The target is a putative 3-demethylubiquinone-9 3-methyltransferase (glyoxalase superfamily) from Nocardioidaceae.

Target sequence, possibly a single domain: MSIVSTRIQPCLWFDDQLEEAVRFYTSIFPSSSIGHLTPLVGEFTLDGLTFRAINGGPDLRFSEAVSFAVTCADQTEVDYYWDSLVDGGEESACGLYELVTDPDRARREAATRAMLGMRRLVVRDLEAAADAASPAASS

Starting minibinder, the initial baseline: GEELEIEEGGITVRARRSRNERLPLLLISTRKDGQYTLHIFRVDASEETSRRIARTIFEALKAQ

Predicted starting complex, target first:
Amino acid sequence: MSIVSTRIQPCLWFDDQLEEAVRFYTSIFPSSSIGHLTPLVGEFTLDGLTFRAINGGPDLRFSEAVSFAVTCADQTEVDYYWDSLVDGGEESACGLYELVTDPDRARREAATRAMLGMRRLVVRDLEAAADAASPAASS
Amino acid sequence: GEELEIEEGGITVRARRSRNERLPLLLISTRKDGQYTLHIFRVDASEETSRRIARTIFEALKAQ
Repeated sequence: MSIVSTRIQPCLWFDDQLEEAVRFYTSIFPSSSIGHLTPLVGEFTLDGLTFRAINGGPDLRFSEAVSFAVTCADQTEVDYYWDSLVDGGEESACGLYELVTDPDRARREAATRAMLGMRRLVVRDLEAAADAASPAASS
Repeated sequence: GEELEIEEGGITVRARRSRNERLPLLLISTRKDGQYTLHIFRVDASEETSRRIARTIFEALKAQ
């Protein structure tokens, strides 16, 4: 098991949305966790990168000059993040991530196709489509 | 939704603003030479700003 530790941590400032944001992002990114949270400050991890968070009120100016770049393996992974971040979280965004990034290409493509045809994410339906496209792994 | 796409010379750049009013985001995805990147901006960007950023990223990729 590898542990990533960094001494430089992005600190995200919010008006009053700290907890909502932390729960939203950690529901979408794999290998994520929520650390200490208070009404004013928090800590969370996305894909091994630790963030700090602060509710600093409405007076701070947000900048278009800073972004977070996510390297994706293929268009399927891009589409997962894109759809999850555009529409907000559904029942289990993490469950959707597992399906659309499954190492089995047939399962990935089937899950993506089902998602595009539904217009809304339903994790249970997407898993069924992926299972139908791939050999079962049962014993 | 309001989605912009620039596709030219084997480079694709897409831009979309999130629907989440509480956590507004501008998303820019890029594809060039088999490399895929998603840029996430924490900003409530106007349509004009979104278009400008997407075109800037496209031109930067083209110049590489």

All structures and binding outcomes here are computational predictions, and none has been measured.

Binder residue Q35, on strand 4, has no lasting contact with the target. True or false: the Q35E design is predicted to outperform the baseline.

Result: False, the two tie. Glutamate makes no lasting contact either, so the added charge presumably has nothing to act on. The baseline stays.

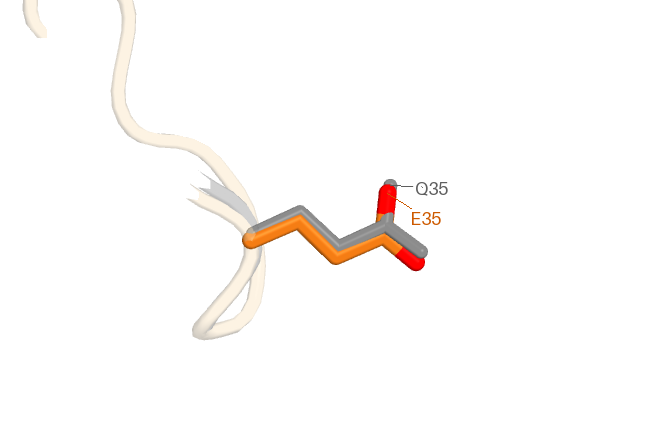
Q35E, with the old side chain gray and the new one orange; target residues, blue in these close-ups, are too distant to appear here. Here and below, any dashes link polar atoms that lie close in one sampled model; the text counts only contacts that most of the models share.

On strand 3, the binder's I28 only grazes target W82. Is I28E a gain or a loss for predicted binding?

Result: Seemingly neither, and I28 stays. Glutamate grazes W82 too, while binder R19 slips off target V86. Position 28 is probably too peripheral for the charge to matter.

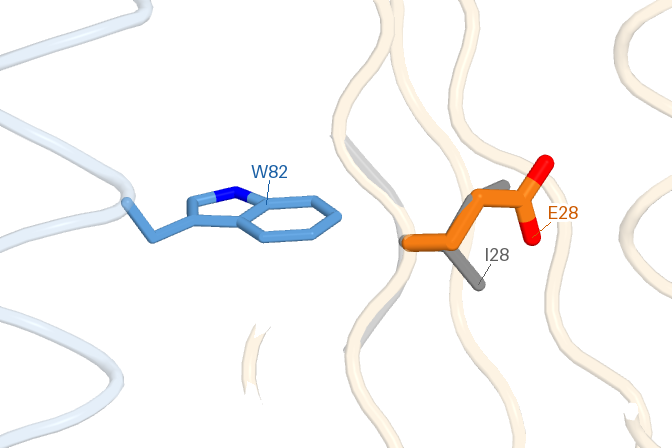
I28E, shown with target W82.

What happens to predicted binding with I28V/T56S? Binder I28 brushes target W82, and T56, on helix 1, sits off the interface.

Result: It improves, and this design becomes the baseline. V28 still only brushes W82 and S56 stays off the interface, but binder R52 gains a salt bridge to target E64. The smaller side chains may let the binder settle differently, though neither can be credited alone.

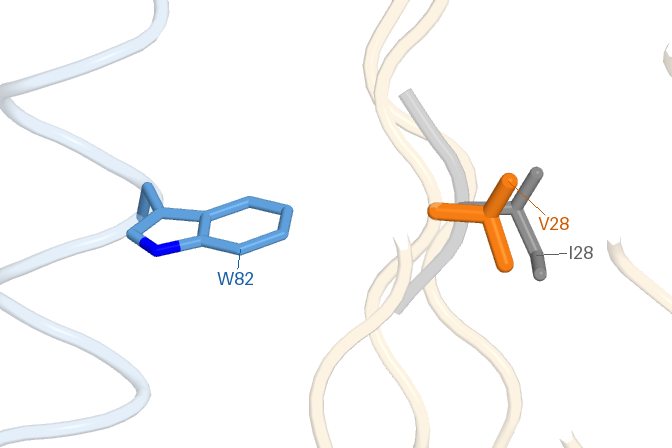
I28V, shown with target W82.

Binder T37, on strand 4, lightly touches target A69 and V70. How does T37V change the expected affinity?

Result: It probably leaves it unchanged, so T37 stays. Valine replaces a hydroxyl with a methyl and rests against A69, but such a small nonpolar contact apparently adds little.

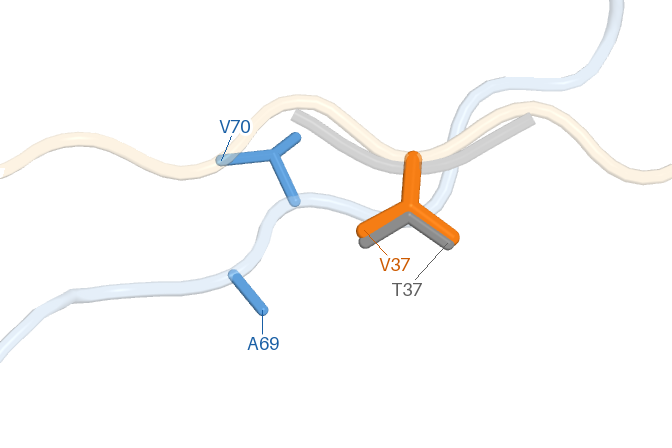
T37V, shown with target A69 and V70.

The binder's loop residue L23 nestles among target F14, Q17, E20, A21 and F24. What is the impact of L23A on modelled binding strength?

Result: It falls sharply, and L23 stays. Alanine reaches none of these residues, and binder R22 loses its hydrogen bond to the backbone of target Q17. A new contact between binder L27 and target V86 does not compensate. Leucine likely anchors the loop by filling a partly aromatic pocket.

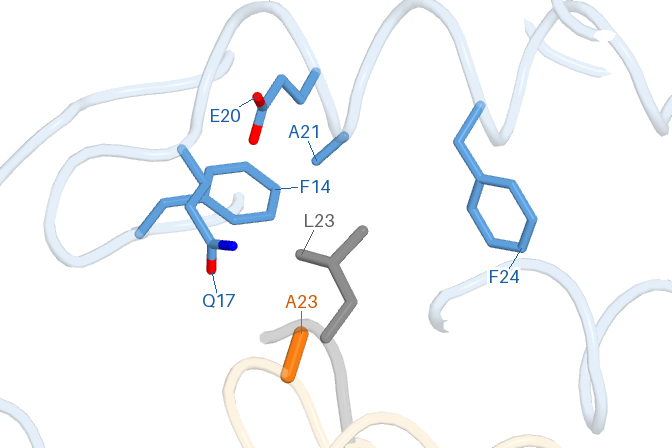
L23A, shown with target F14, Q17, E20, A21 and F24.

In the loop after strand 4, binder R42 lies against target L12, F14 and F62 and hydrogen-bonds to the backbone of W13. Is the R42P design predicted to bind better than the baseline?

Result: Yes, and R42P joins I28V/T56S in the baseline. Proline sits against target F62 and F68, while binder R22 and L25 gain contact with target E20 and F24, respectively. The W13 hydrogen bond goes, as do binder P24's contact with F62 and binder R52's salt bridge to target E64. A compact, nonpolar residue may suit this aromatic patch better than a long, charged one.

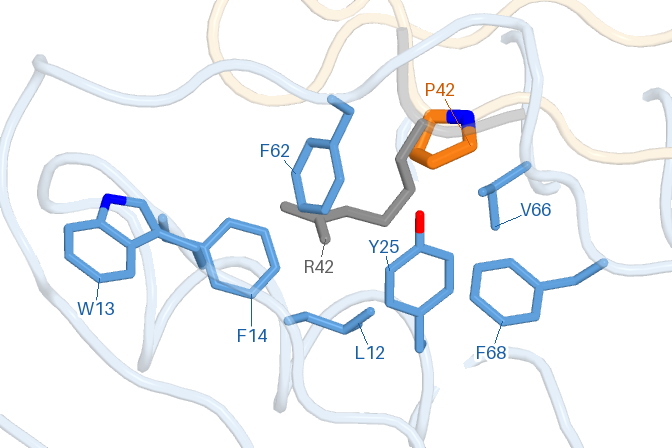
R42P, shown with target residues including L12, W13, F14, F62 and F68.

Binder L23 still occupies the pocket formed by target F14, Q17, E20, A21 and F24. True or false: the L23D design is predicted to outperform the baseline.

Result: False, it underperforms and is set aside. Aspartate touches and hydrogen-bonds to target Y25 but gives up leucine's contacts. Like alanine, it probably leaves the pocket underfilled, and it also brings a negative charge near target E20.

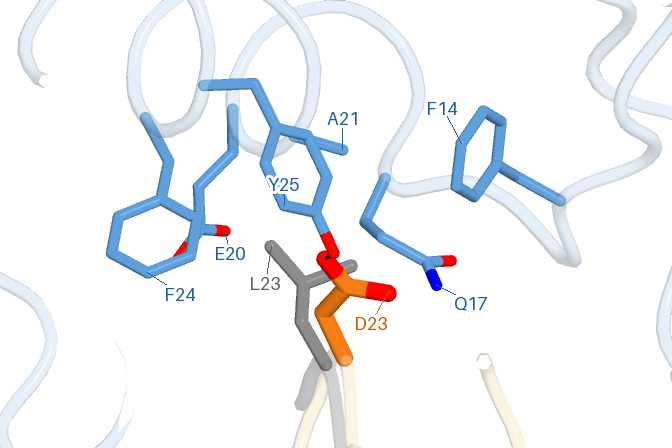
L23D, shown with target F14, Q17, E20, A21, F24 and Y25.

Binder loop residue N20 skims target F24, V86 and G88. Is N20R a gain or a loss for predicted binding?

Result: Seemingly a wash, so N20 stays. Arginine forms a salt bridge with target E20 and leans on F24, while binder R19 loses its side-on contact with V86. The changes may cancel, or an exposed salt bridge may simply be worth little.

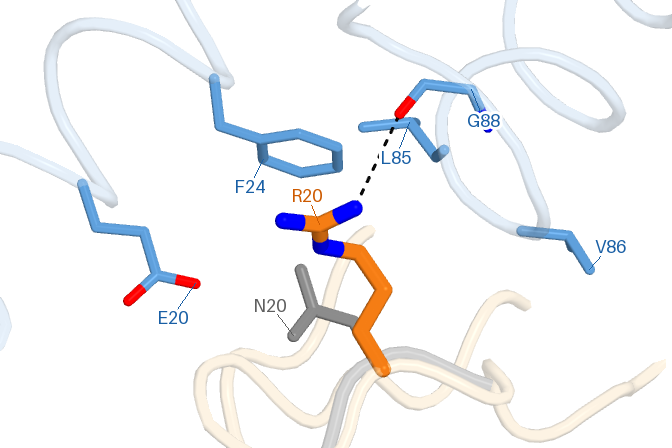
N20R, shown with target E20, F24, L85, V86 and G88.

Binder loop residue R19 rests on target V86, shares a backbone hydrogen bond with it and forms a salt bridge with D87. Binder R51, on helix 1, is away from the interface. What happens to predicted binding with R19G/R51E?

Result: Very little, and the baseline stays. Neither new residue keeps in contact with the target. Unless the two substitutions offset each other, R19's interactions contribute less than their appearance suggests.

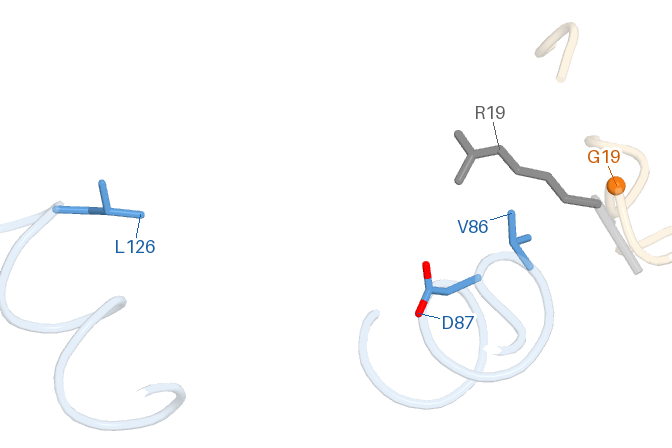
R19G, shown with target V86, D87 and L126.

On strand 4, binder I40 pairs its backbone with target F68 and touches L85. How does I40L change the expected affinity?

Result: Probably not at all, so I40 stays. Leucine keeps both interactions and adds target V70. Binder L27 gains contact with target V86, while binder R19 and L25 ease off target V86 and F24, respectively. Either nonpolar isomer seems to serve.

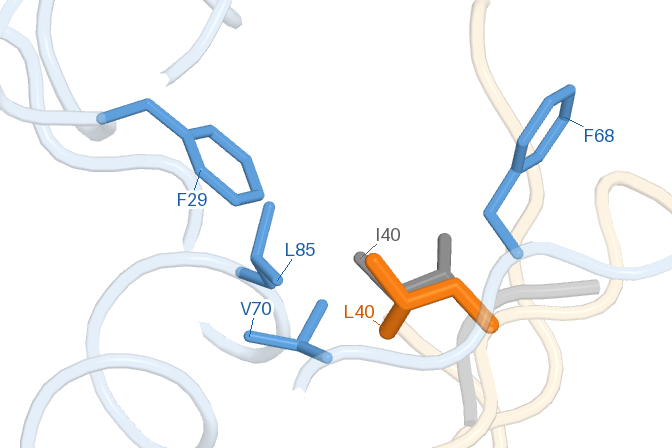
I40L, shown with target F29, F68, V70 and L85.

Binder V43 lies against the target loop residues F62, S63 and E64. What is the impact of V43W on modelled binding strength?

Result: It decreases, and V43 stays. Tryptophan keeps those contacts and hydrogen-bonds to the backbone of target S63 and V66. However, binder T49 and I53 leave target E64, and binder L23 leaves target F14. The bulky ring probably pushes other parts of the binder out of place.

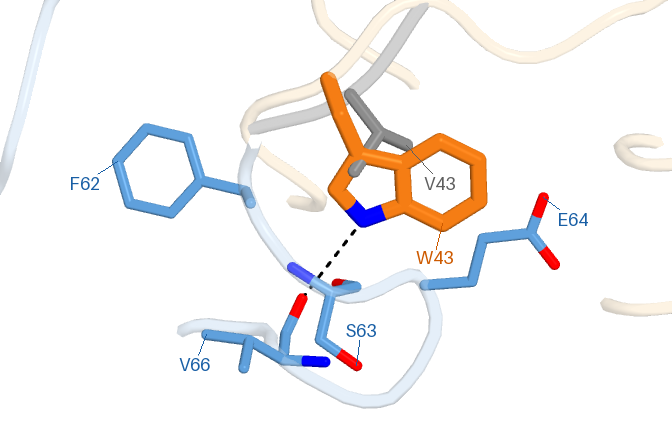
V43W, shown with target F62, S63, E64 and V66.

Binder loop residue E3 touches target W82. Binder Y36, on strand 4, pairs its backbone with target C72 and contacts C72, D74, Q75 and V78. Is the E3D/Y36W design predicted to bind better than the baseline?

Result: No, they are on par, and the baseline stays. The shorter D3 hardly reaches W82, and binder R19 loosens from target V86. W36 keeps tyrosine's interactions, adding contact with target A73 and a hydrogen bond to Q75. This site seems to have room for either aromatic ring.

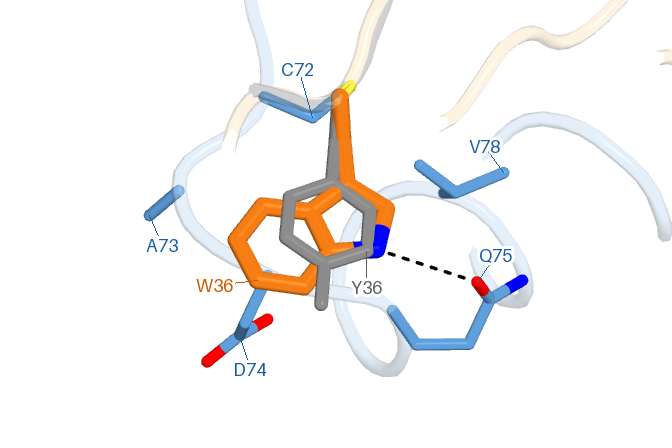
Y36W, shown with target C72, A73, D74, Q75 and V78.

Binder E3 touches target W82, while binder L38, on strand 4, pairs its backbone with target V70 and sits against Y81 and W82. True or false: the E3K/L38F design is predicted to outperform the baseline.

Result: False, it underperforms, and neither substitution is kept. K3 loses the target, while F38 keeps leucine's interactions and adds target L85. Binder L27 shifts from target W82 to V86, and binder I40 gains target F29. The larger ring may crowd the space between the target's strand and helix, but the charge reversal could also be responsible.

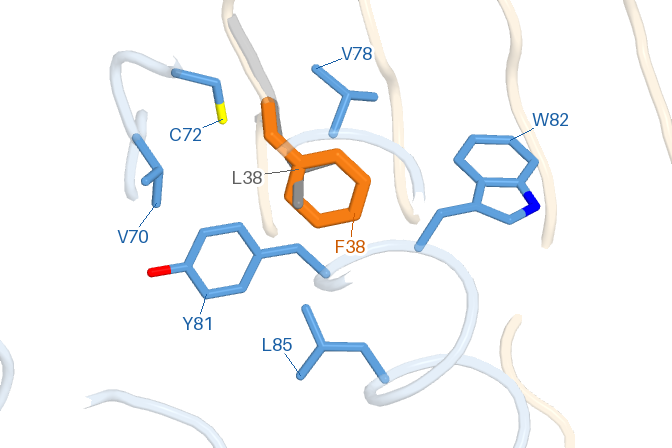
L38F, shown with target V70, C72, V78, Y81, W82 and L85.

Binder R19 holds target V86 through side-on contact and a backbone hydrogen bond, and D87 through a salt bridge. Is R19K a gain or a loss for predicted binding?

Result: Seemingly neither, so R19 stays. Lysine gives up these interactions and merely grazes target E90, while binder L23 and L25 lose target F14 and F24, respectively. As with the glycine design, the tie suggests that this arginine is dispensable.

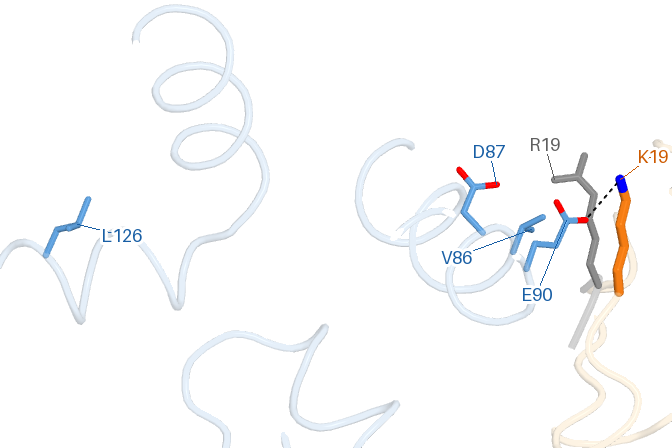
R19K, shown with target V86, D87, E90 and L126.

On helix 1, binder I53 leans against target E64. What happens to predicted binding with I53T?

Result: It is roughly unchanged, and I53 stays. The smaller threonine only just reaches E64, and binder L23 loses target F14. Nonpolar contact with a charged loop residue probably contributes little by itself.

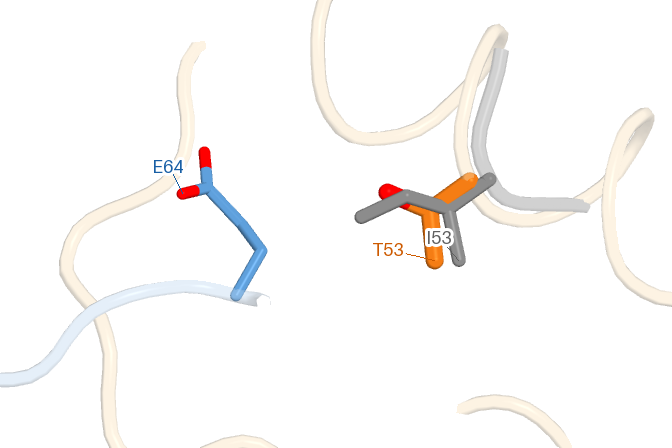
I53T, shown with target E64.

Both substitutions in L38I/F41N lie on strand 4. Binder L38 pairs with target V70 and touches Y81 and W82, and binder F41 covers target E64 and S67. How does this design change the expected affinity?

Result: It probably lowers it, so the baseline stays. I38 retains leucine's interactions, and N41 touches S67 and hydrogen-bonds to the backbone of E64. Binder I53 leaves E64 as binder R52 forms a salt bridge with it, and binder L27 and T37 gain target V86 and A69, respectively. Losing the broad phenyl ring is a plausible cause, though isoleucine's different branching may also count.

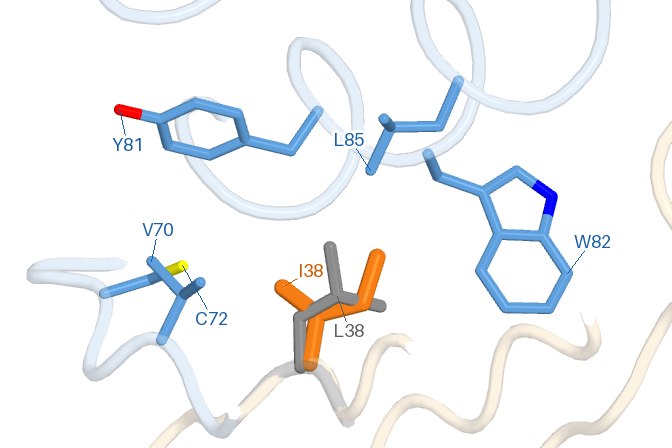
L38I, shown with target V70, C72, Y81, W82 and L85.

Binder I53 sits against target E64. What is the impact of I53L on modelled binding strength?

Result: It is essentially unaffected, and I53 stays. Leucine makes the same contact. Together with the threonine design, this suggests that the exact shape here matters little.

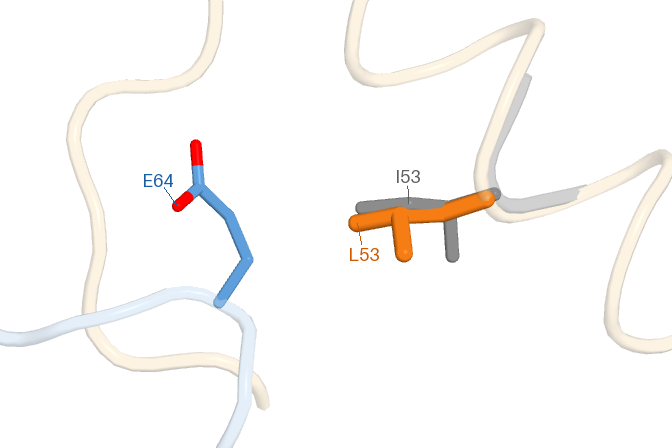
I53L, shown with target E64.

Binder R19 engages target V86 and D87, and binder F41 lies across target E64 and S67. Is the R19W/F41Q design predicted to bind better than the baseline?

Result: No, it is predicted to be poorer and is set aside. W19 spreads over target V86, G89, E90 and E91 without arginine's hydrogen bond or salt bridge. Q41 behaves like asparagine, touching S67 and bonding to the E64 backbone, and again binder R52 bridges to E64 as I53 leaves it. Since position 19 tolerates other changes and both designs lacking F41 suffer, that ring is the likelier cause, although no design isolates it.

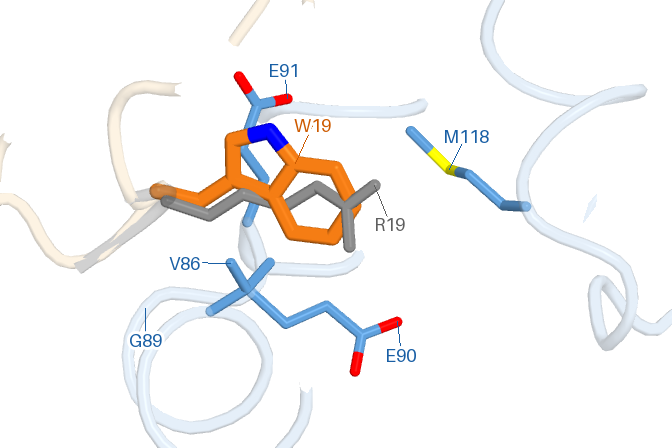
R19W, with the old binder laid onto the new pose, shown with target V86, G89, E90, E91 and M118.

Binder P42 touches target F62 and F68, and binder V43 touches target F62, S63 and E64. True or false: the P42L/V43T design is predicted to outperform the baseline.

Result: False, the two tie, and the baseline stays. L42 keeps proline's contacts and adds target L12, while T43 matches valine's. This suggests that nonpolar character matters more than proline's rigidity at 42, and modest size more than polarity at 43.

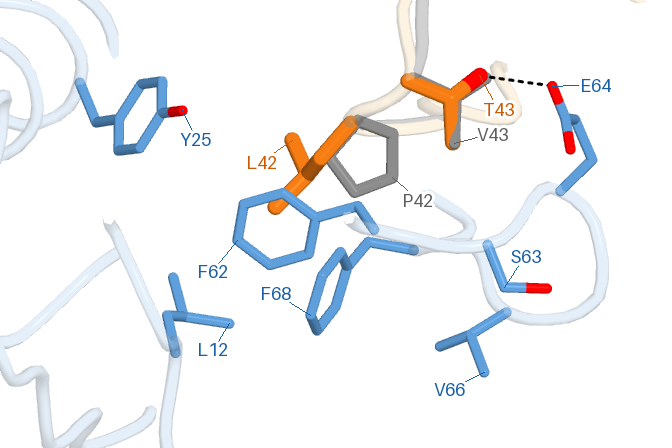
P42L/V43T, shown with target L12, Y25, F62, S63, E64, V66 and F68.

The best design overall carries I28V/R42P/T56S. Its modelled interface is confident, and it is predicted to bind far better than the starting design.

Final sequence: GEELEIEEGGITVRARRSRNERLPLLLVSTRKDGQYTLHIFPVDASEETSRRIARSIFEALKAQ

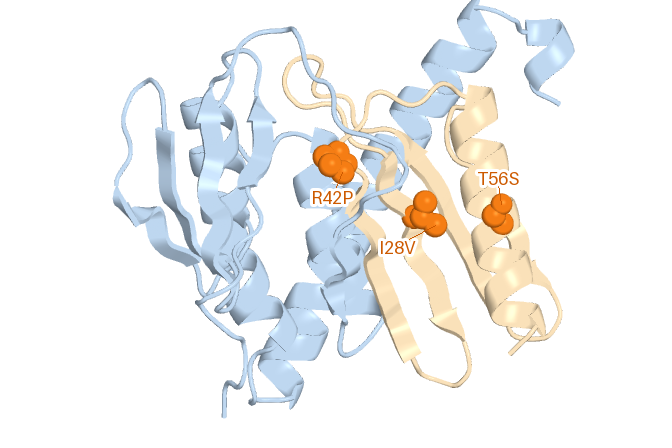
The final complex, with the target pale blue, the binder pale orange and the side chains that differ from the start as orange spheres.

The predictions favor a binder that lays strand 4 alongside the target's strand, with binder positions 36, 38 and 40 pairing with the backbone of target C72, V70 and F68. They accept tyrosine or tryptophan at 36 and isoleucine or leucine at 40. Leucine at 38 and phenylalanine at 41 look safest, although the evidence comes from paired substitutions. Binder R14, R16, L25, L27 and S29 cover the target helix around W82, L85 and V86, but their importance is untested.

The clearest predicted need is leucine at binder position 23, filling the pocket by target F14, A21 and F24. Position 42 favors a nonpolar residue, proline or leucine, against target F62 and F68, and 43 a compact one such as valine or threonine. V28 and S56 help as a pair, apparently indirectly, while 19, 20, 35, 37 and 53 tolerate change.

The predictions argue against a small or acidic residue at 23, bulk at 43 and probably a polar amide at 41. Added hydrogen bonds and salt bridges repeatedly bring no predicted gain, so they are a poor exchange for nonpolar side chains that already fit.